# A helical minibinder against ribosomal protein bL12

The target is large ribosomal subunit protein bL12 from Clostridium perfringens: MTKEQIIEAIKEMSVLELNELVKACEEEFGVSAAAPVAVVGGAAAGAAAEEKSEFDVVLTNAGANKIKVIKAVRELTGLGLKEAKEIVDGAPKTLKEAVAKEEAEDMKAKLAEVGAEVELK

The starting binder is an 80-residue miniprotein: SLSKEQREARELAIRVLAEMIAEPGERERAERELEEMSLDDIKDLLRDAKIDVKIDMKDSPLAYIIMMGILERIEEILNQ

A model of the two together, with the target as the first chain:
Amino acid sequence: MTKEQIIEAIKEMSVLELNELVKACEEEFGVSAAAPVAVVGGAAAGAAAEEKSEFDVVLTNAGANKIKVIKAVRELTGLGLKEAKEIVDGAPKTLKEAVAKEEAEDMKAKLAEVGAEVELK
Amino acid sequence: SLSKEQREARELAIRVLAEMIAEPGERERAERELEEMSLDDIKDLLRDAKIDVKIDMKDSPLAYIIMMGILERIEEILNQ
């Protein structure tokens, strides 16, 4: 079965058939949740002697992976989907204020993994 | 003013987007939030989702073709 045959089959599907295809793909490939969120053990706490104790986490650029950034923002901040989308669409935007250094660095790293740019201020 | 087919496509869009956005166990909540969004917001999210698929599934040709096809067909119906 060629790529072109697969594409043509999808183009002819009803909405119901599309929904069943989506479910089957999730079961077979796991691609919709397949960004492995392996909890790779937390980075060791650095020796953070005299640095700032709290930071404002600013999303400066959402990058190209906006859906993943929205997902990450919802996870990191607890905001609803609408609010997270507004932040991502309206970057630069502050995500969270007065965040402890370890949490702020974790947020920055997680957002960087999905292609976003973050500043700690 | 949406046709029956367009309403069904919107519902499917919501399910697909929720799968991409929600944490495990939160899919129904994400679906409810998406149901309250405007059609224009849903179309914007679908456009963003296509870009995400291009980035995330570039090394999985079958998954890429299927997911991109699904998203493009939904958009085609919603834009009729």

The site has two parts. Binder helices 1 and 4 cover a largely nonpolar surface that includes the target's Ile6, Val15, Leu18, Leu21 and Val22. Helices 2 and 3 meet a more basic surface, where the target's Ile67 and Leu81 lie among Lys66, Lys68, Arg74 and Lys85. All structures and binding effects described here are computed, not measured. Each mutant is built on the current lead, initially the starting binder, and compared with it.

## E8Y/E23A/D48I

Swap in E8Y/E23A/D48I and the binder is predicted to bind much like the current lead, which stays. Tyr8 rests on target Val15, as the glutamate did. Ala23 and Ile48 remove acids from beside the target's Glu75 and Asp89, but Ile48 keeps only target Ile67 as a partner and loses Lys66. Easing two likely repulsions brings no net gain here.

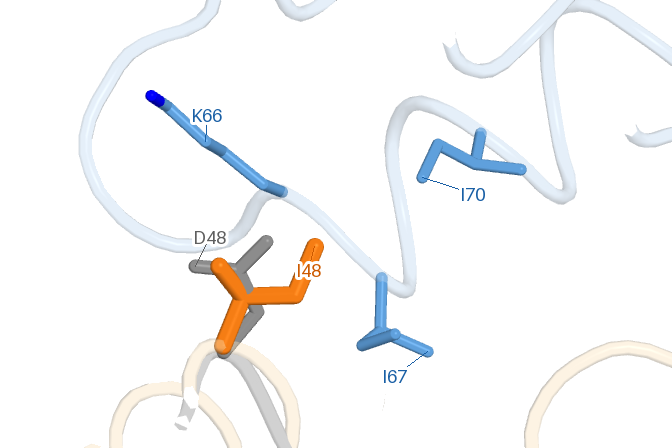
The D48I site near target Lys66, Ile67 and Ile70, with the old side chain gray, the new one orange and target residues blue. The close-ups each come from a single predicted structure, whose polar contacts are dashed; the text goes by what most predictions agree on, which may be fewer bonds.

## E23R/M37G

The E23R/M37G mutant looks, in prediction, like a worse binder than the current lead and is dropped. Loop residue Arg23 leaves target Glu75 and only grazes Glu86, while Gly37 has no side chain to replace the methionine on target Leu81. The pose shifts, and binder Asp41 loses its salt bridge to target Lys85. Uncovering Leu81 is a plausible cause.

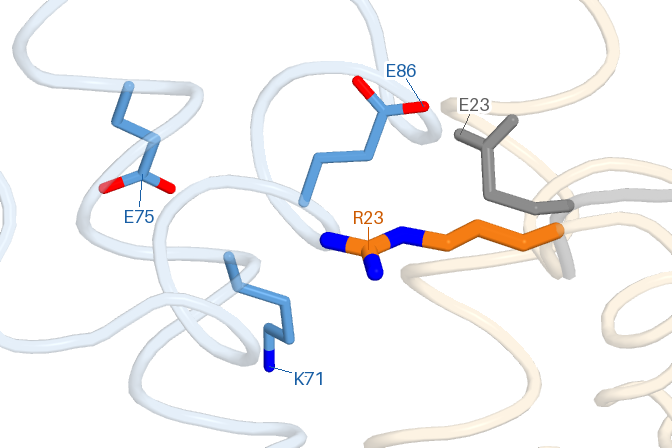
E23R with target Lys71, Glu75 and Glu86.

## E8A/E23H/L45A

Introduce E8A/E23H/L45A and what you get is a large decline in predicted binding, so the mutant is discarded. Ala8 still touches target Val15, and His23 adds a hydrogen bond to the backbone of target Lys71. Ala45, however, scarcely reaches target Lys85, against which the leucine lay, and binder Asp41 loses its bridge to that lysine. Leucine may be needed to support the lysine's long aliphatic stem.

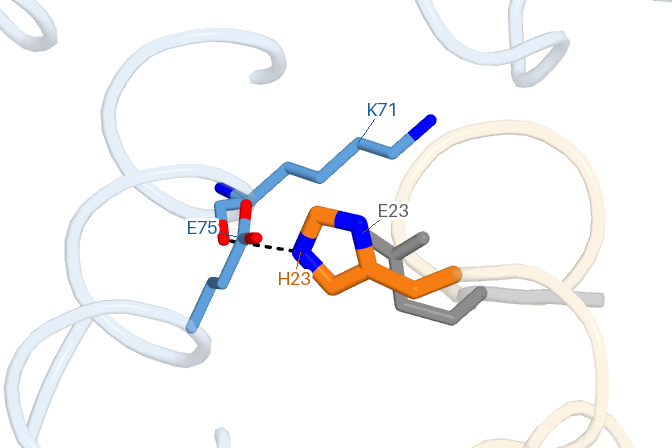
E23H beside target Lys71 and Glu75.

## E23W/I66W

E23W/I66W is worth a look, because two bulky rings leave predicted binding about where it was. Trp23 lies against the target's Arg74 and Glu75, while binder Ile21 loses Arg74. On helix 4, Trp66 keeps the isoleucine's partners, target Ile10 and Leu21, and adds Ile6 and Cys25. There is apparently room for the rings but no net reward, and neither is kept.

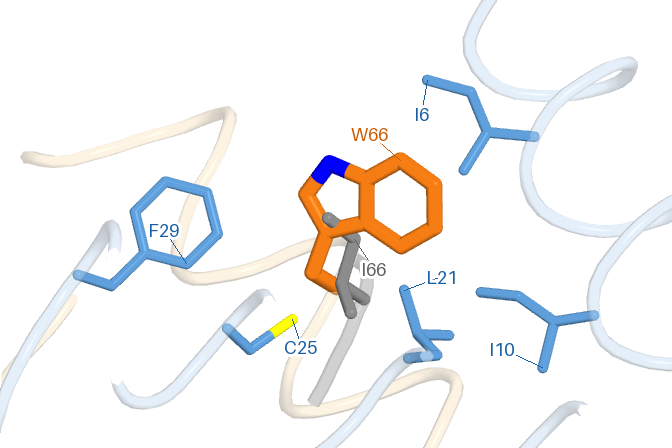
I66W among target Ile6, Ile10, Leu21, Cys25 and Phe29.

## D44Y/D56P

Swap in D44Y/D56P and the binder ends up far weaker in prediction, with no reliable pose, and is rejected. In the current lead, Asp44 only brushes target Lys85, whereas Asp56 hydrogen-bonds to target Asn65 and pairs with Lys68. Proline can do neither and, lacking a backbone NH, may also distort helix 3. It is the likelier culprit, though the tyrosine is not tested alone.

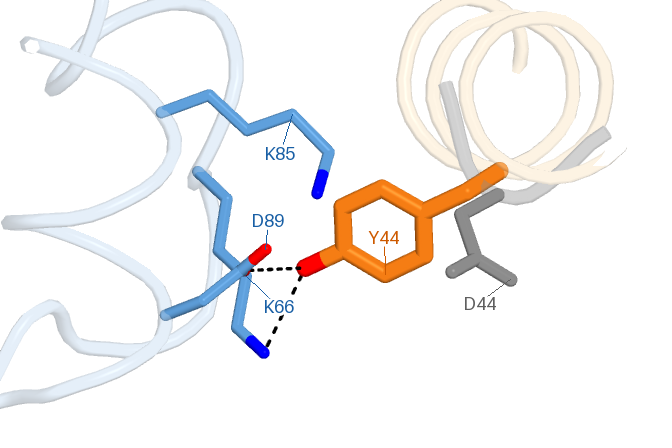
D44Y near target Lys66, Lys85 and Asp89.

## E5D/I65A

The E5D/I65A mutant looks like a better binder in the modelling and becomes the current lead. Asp5, on helix 1, settles against target Val15, which the glutamate hardly reached. Ala65, on helix 4, keeps the target's Lys3 and Ile6 but gives up Ile7, and binder Ile77 also comes onto Val15. Shorter side chains may let these helices seat more comfortably, although neither mutation can be credited separately.

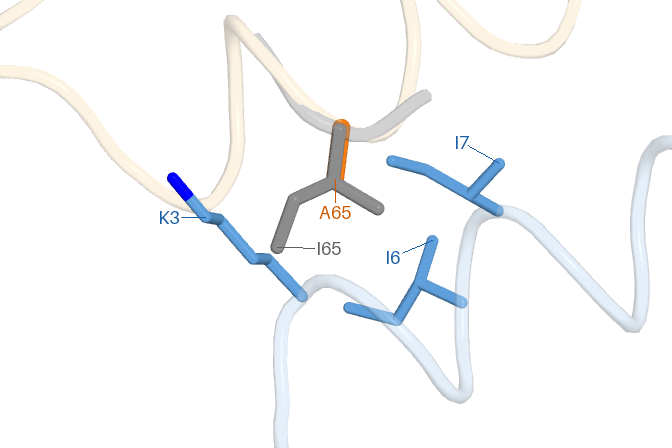
I65A facing target Lys3, Ile6 and Ile7.

## E8V/D41E/D48K

Introduce E8V/D41E/D48K and what you get is an improvement in predicted binding, making this the current lead. Val8 offers target Val15 a nonpolar partner. Glu41 retains the bridge to target Lys82 but not that to Lys85, which binder Asp44 now touches.

The clearest chemical change is on helix 3 at position 48. Lysine keeps the contacts with the target's Lys66 and Ile67 and turns a repulsion from Asp89 into a salt bridge, at the price of lying near Lys85. The earlier isoleucine only removed the repulsion, so the new pairing may be what helps.

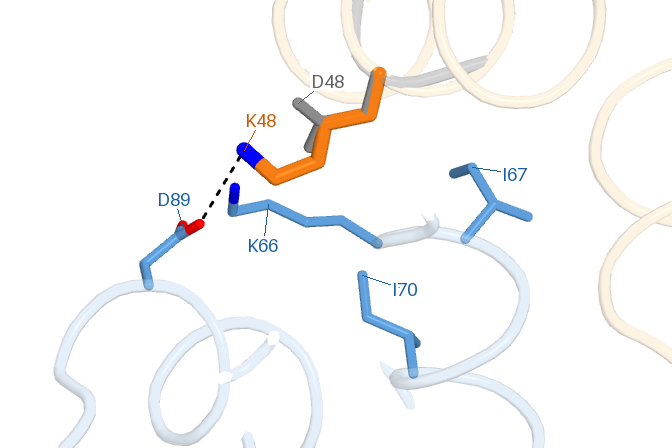
D48K with target Lys66, Ile67, Ile70 and Asp89.

## E19D/I21T/D52Q

E19D/I21T/D52Q merits attention because it rearranges hydrogen bonds without moving predicted binding. Asp19 loses the glutamate's bond to the backbone of target Ser32. Thr21 stays on target Leu81 and bonds to Arg74 through its own backbone. Gln52 keeps the aspartate's bonds to target Asn65 and the Ile67 and Lys68 backbone, but not the Lys66 backbone. The exchanges seem to balance, and the current lead stands.

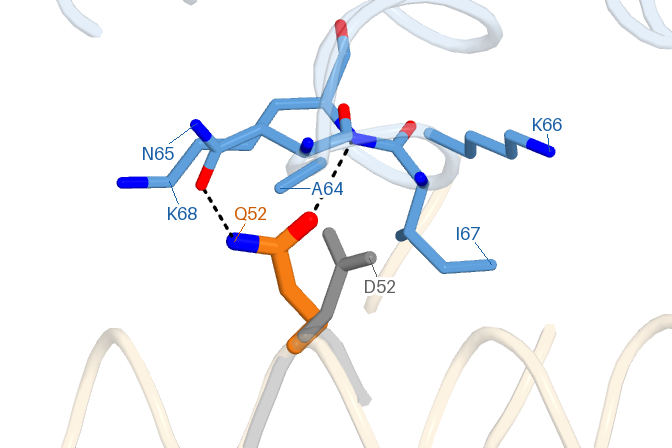
D52Q against the target segment from Ala64 to Lys68.

## E19A/L62E

Swap in E19A/L62E and the binder is predicted to end up stronger, so it takes over as the current lead. Ala19 gives up the bond to target Ser32 and only skims Glu26, Phe29 and Gly30. Meanwhile binder Val16 and Met20 gain contact with target Phe29, and Glu62 lies more firmly on target Ile6 than the leucine did. Removing the helix 1 acid may let nonpolar neighbours close around the aromatic ring, though the two mutations are not separated here.

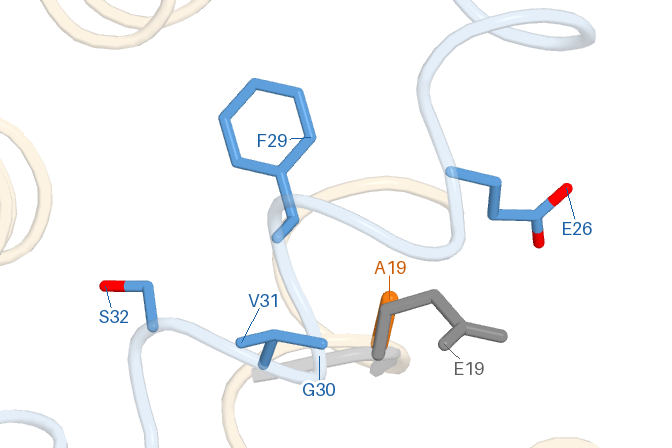
E19A near target Glu26, Phe29, Gly30 and Ser32.

## E33K/E41D

The E33K/E41D mutant looks like a far worse binder in prediction, finds no convincing pose and is set aside. In the current lead, Glu33 on helix 2 pairs with target Arg74 and touches Leu81, while Glu41 pairs with target Lys82. Aspartate at 41 already made that bridge in an earlier lead. Suspicion therefore falls on Lys33, which would confront the arginine with another positive charge.

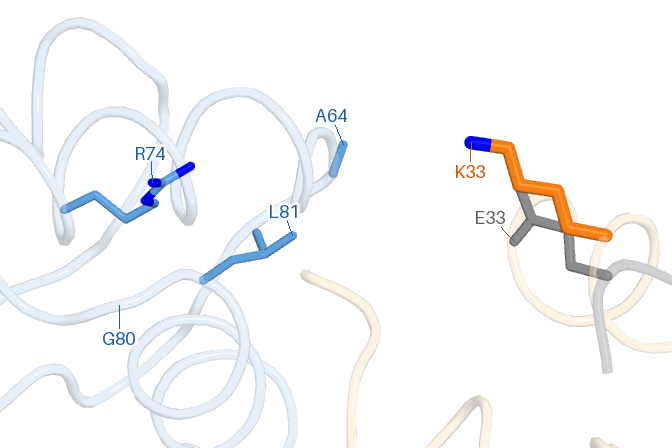
E33K near target Arg74, Gly80 and Leu81.

## A19Q/E23R

Introduce A19Q/E23R and what you get is no real shift in predicted binding, so the current lead remains. Gln19 rests on target Phe29, although binder Leu71 loses that ring. Arg23 trades the salt bridge Glu23 now makes with target Lys71 for one with Glu75. This loop position can apparently use either charge, which suggests that M37G was the costly half of E23R/M37G.

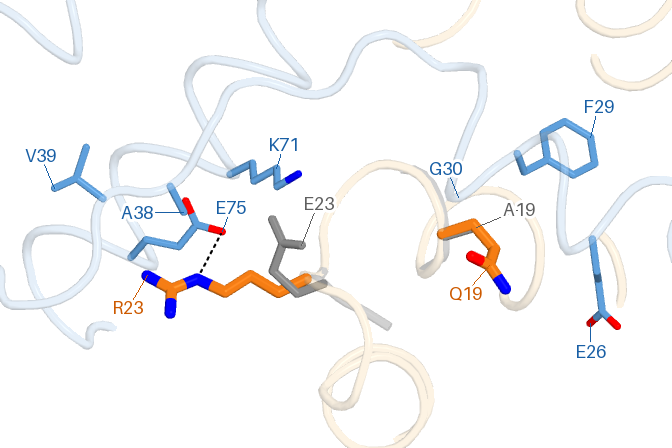
E23R and A19Q with target residues including Glu26, Phe29, Lys71 and Glu75.

## V16N/A30W

V16N/A30W is instructive because it impairs predicted binding, and it is not kept. Val16 lay on the target's Val22 and Phe29, whereas polar Asn16 hardly meets Val22. Trp30 reaches target Lys71 and Leu81 far better than alanine did, but binder Ile21 loses Leu81, and Met20 loses target Phe29 and Ile67. The new ring seems a poor exchange for the established nonpolar packing.

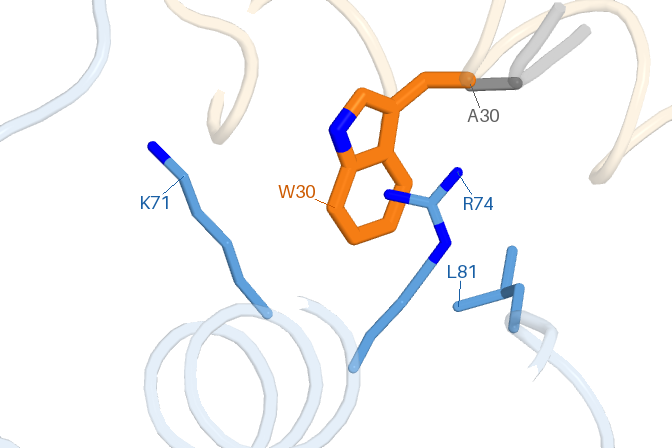
A30W beside target Lys71, Arg74 and Leu81.

## L12W/D52M

Swap in L12W/D52M and the binder is expected to bind just like the current lead, which is retained. Trp12 keeps target Leu18 but exchanges Asn19 and Val22 for Ile10 and Lys11. Met52 lies along the target's Asn65, Ile67 and Lys68 with none of the aspartate's hydrogen bonds, and binder Val16 and Met20 leave target Phe29. New packing may compensate, but the contacts do not clearly explain why these losses cost so little.

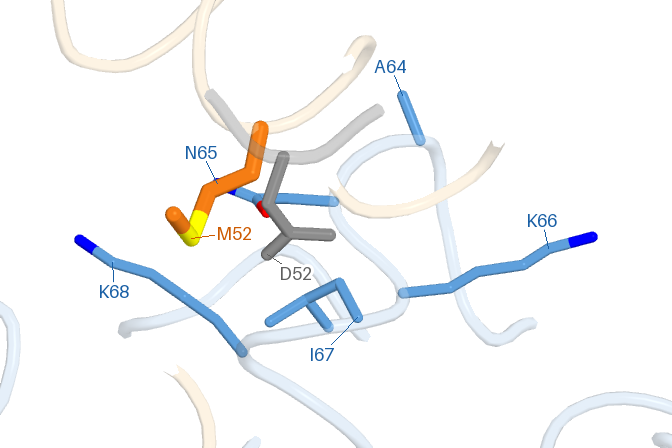
D52M alongside target Ala64 through Lys68.

## R15Q/V53F

The R15Q/V53F mutant is modelled as a worse binder than the current lead and goes no further. Neutral Gln15 loses the arginine's salt bridge with target Glu26. Position 53 has no steady target contact as either valine or phenylalanine, yet binder Asp52 and Asp56 both lose their bonds to target Asn65. The missing charge pair, an indirect disturbance of helix 3, or both could be responsible.

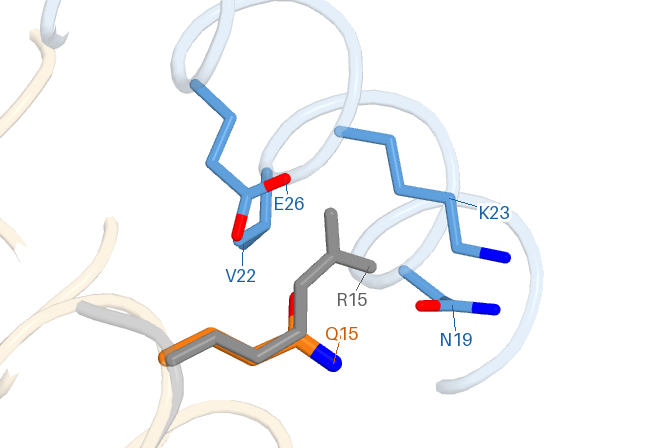
R15Q near target Asn19, Val22, Lys23 and Glu26.

## K48E/L71F

Introduce K48E/L71F and what you get is a decline in predicted binding, so neither mutation is adopted. Glu48 still touches the target's Lys66 and Ile67 but cannot pair with Asp89, and binder Asp52 loses its bond to target Asn65. Phe71, on helix 4, meets target Phe29 as the leucine did. The result fits a preference for positive charge at 48, although the larger ring may contribute.

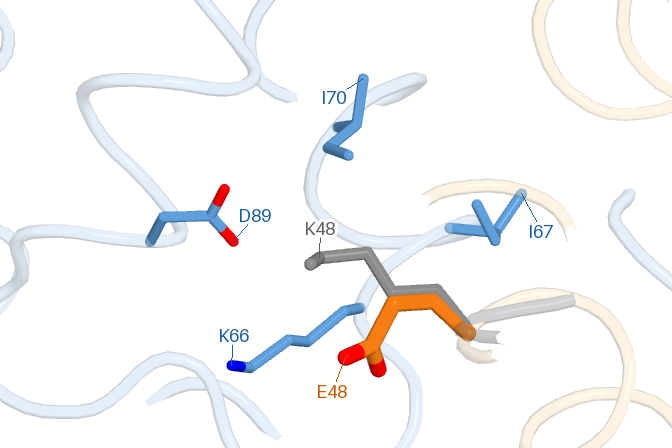
K48E near target Lys66, Ile67, Ile70 and Asp89.

## I21A/L34M/L71Y

I21A/L34M/L71Y deserves a look because it severely impairs predicted binding, leaving no dependable pose, and it is abandoned. In the current lead, Ile21 and Leu34 both bear on target Leu81, Ile21 also touches target Arg74, and Leu71 meets target Phe29. Shrinking one Leu81 partner and reshaping another may undo that cluster, while tyrosine brings bulk and a hydroxyl to the Phe29 contact. Their shares cannot be separated.

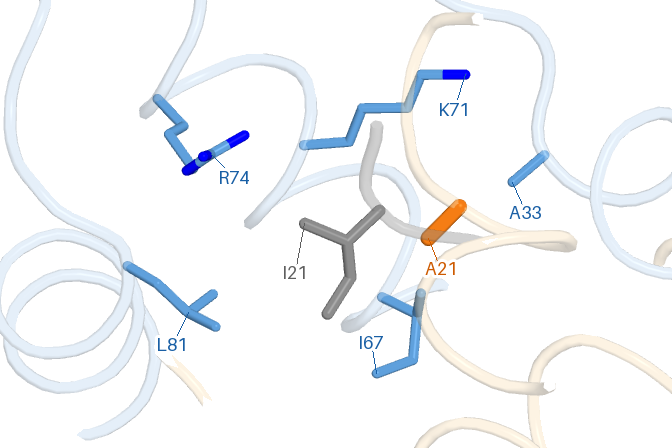
I21A, laid onto the earlier design's pose, near target Ile67, Lys71, Arg74 and Leu81.

## I21V/E62L/I74V

Swap in I21V/E62L/I74V and the binder ends up level with the current lead in prediction and does not replace it. Val21 holds target Leu81 and bonds to Arg74 through its backbone, as threonine did, so a smaller branched side chain seems sufficient. Leu62 loosens the contact with target Ile6, and Val74 stays as marginal to target Leu18 as isoleucine was. The tolerated return of leucine hints that E19A mattered more than L62E.

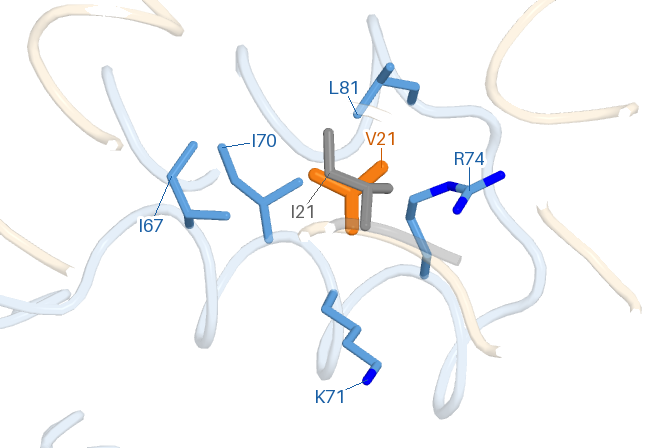
I21V among target Ile67, Ile70, Lys71, Arg74 and Leu81.

## R29E/M37R

The R29E/M37R mutant looks like a much worse binder by computation, with no trustworthy pose, and is discarded. Replacing Arg29 on helix 2 with glutamate should relieve a repulsion from target Arg74. Arg37, however, substitutes a positive charge for the methionine on target Leu81, next to Lys82. Together with the glycine mutant, this suggests that position 37 needs a nonpolar side chain.

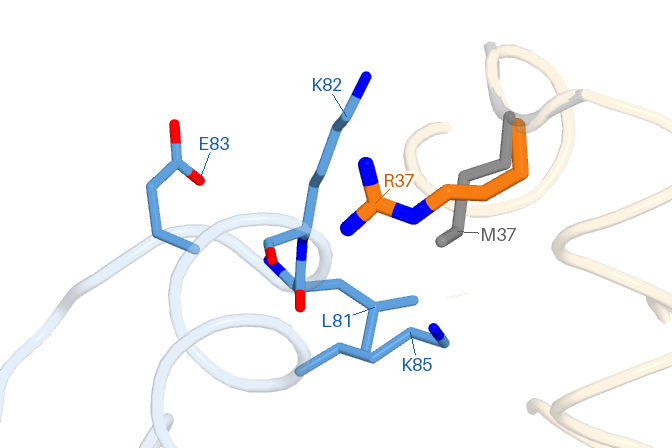
M37R, laid onto the earlier design's pose, near target Leu81, Lys82, Glu83 and Lys85.

## E33M/M67Y

Introduce E33M/M67Y and what you get is a steep decline in predicted binding and no well-defined pose, so the current lead holds. Met33 cannot reproduce the glutamate's bridge to target Arg74. Tyr67 puts a rigid ring where flexible methionine fitted against the target's Glu28 and Phe29. Either could hurt, but both mutants lacking Glu33 fare very badly, which points to that salt bridge.

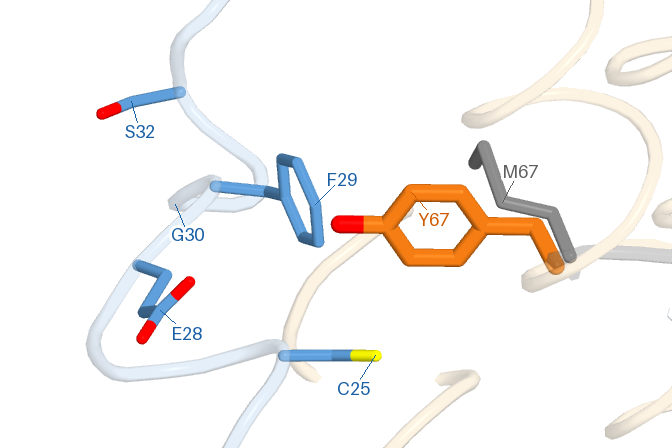
M67Y near target Cys25, Glu28, Phe29, Gly30 and Ser32.

## What bL12 asks of a binder

The best design carries E5D/E8V/E19A/D41E/D48K/L62E/I65A and is predicted to bind far better than the starting binder, through a confidently modelled interface.

Its sequence is: SLSKDQRVARELAIRVLAAMIAEPGERERAERELEEMSLDEIKDLLRKAKIDVKIDMKDSPEAYAIMMGILERIEEILNQ

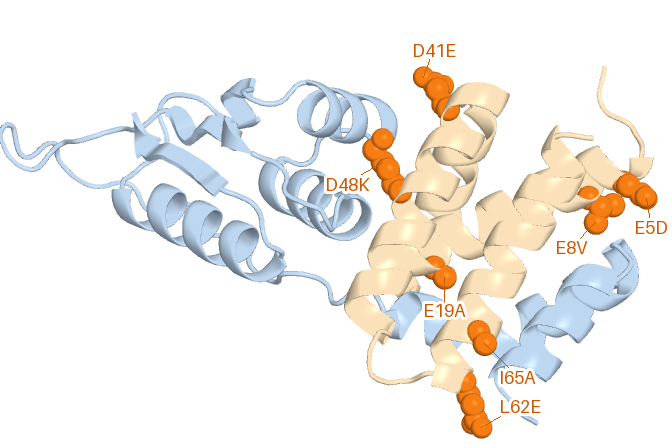
The final complex, with the target pale blue, the binder pale orange and the side chains that differ from the start shown as orange spheres.

The predictions favor two nonpolar clusters, though every positional preference is inferred from combined mutations. Binder Ile21, Leu34 and Met37 cover target Leu81, with valine or threonine tolerated at 21. Binder Val16, Met20, Met67, Ile70 and Leu71 surround target Phe29. Small side chains suit positions 19 and 65, and Leu45 appears to support target Lys85.

Around these clusters, the predictions favor matched charges: binder Glu33 for target Arg74, Lys48 for target Asp89, Arg15 for target Glu26, and acids at 41 and 56 for target Lys82 and Lys68. Positions 23 and 52 accept varied chemistry.

The changes to avoid, by the same predictions, are loss of the acid at 33, an acid at 48, glycine or arginine at 37, alanine at 21 or 45, asparagine at 16, and proline at 56. Aromatic rings at 67 and 71 also appear only in mutants with weaker predicted binding, so the favored partners for target Phe29 are aliphatic side chains and methionine.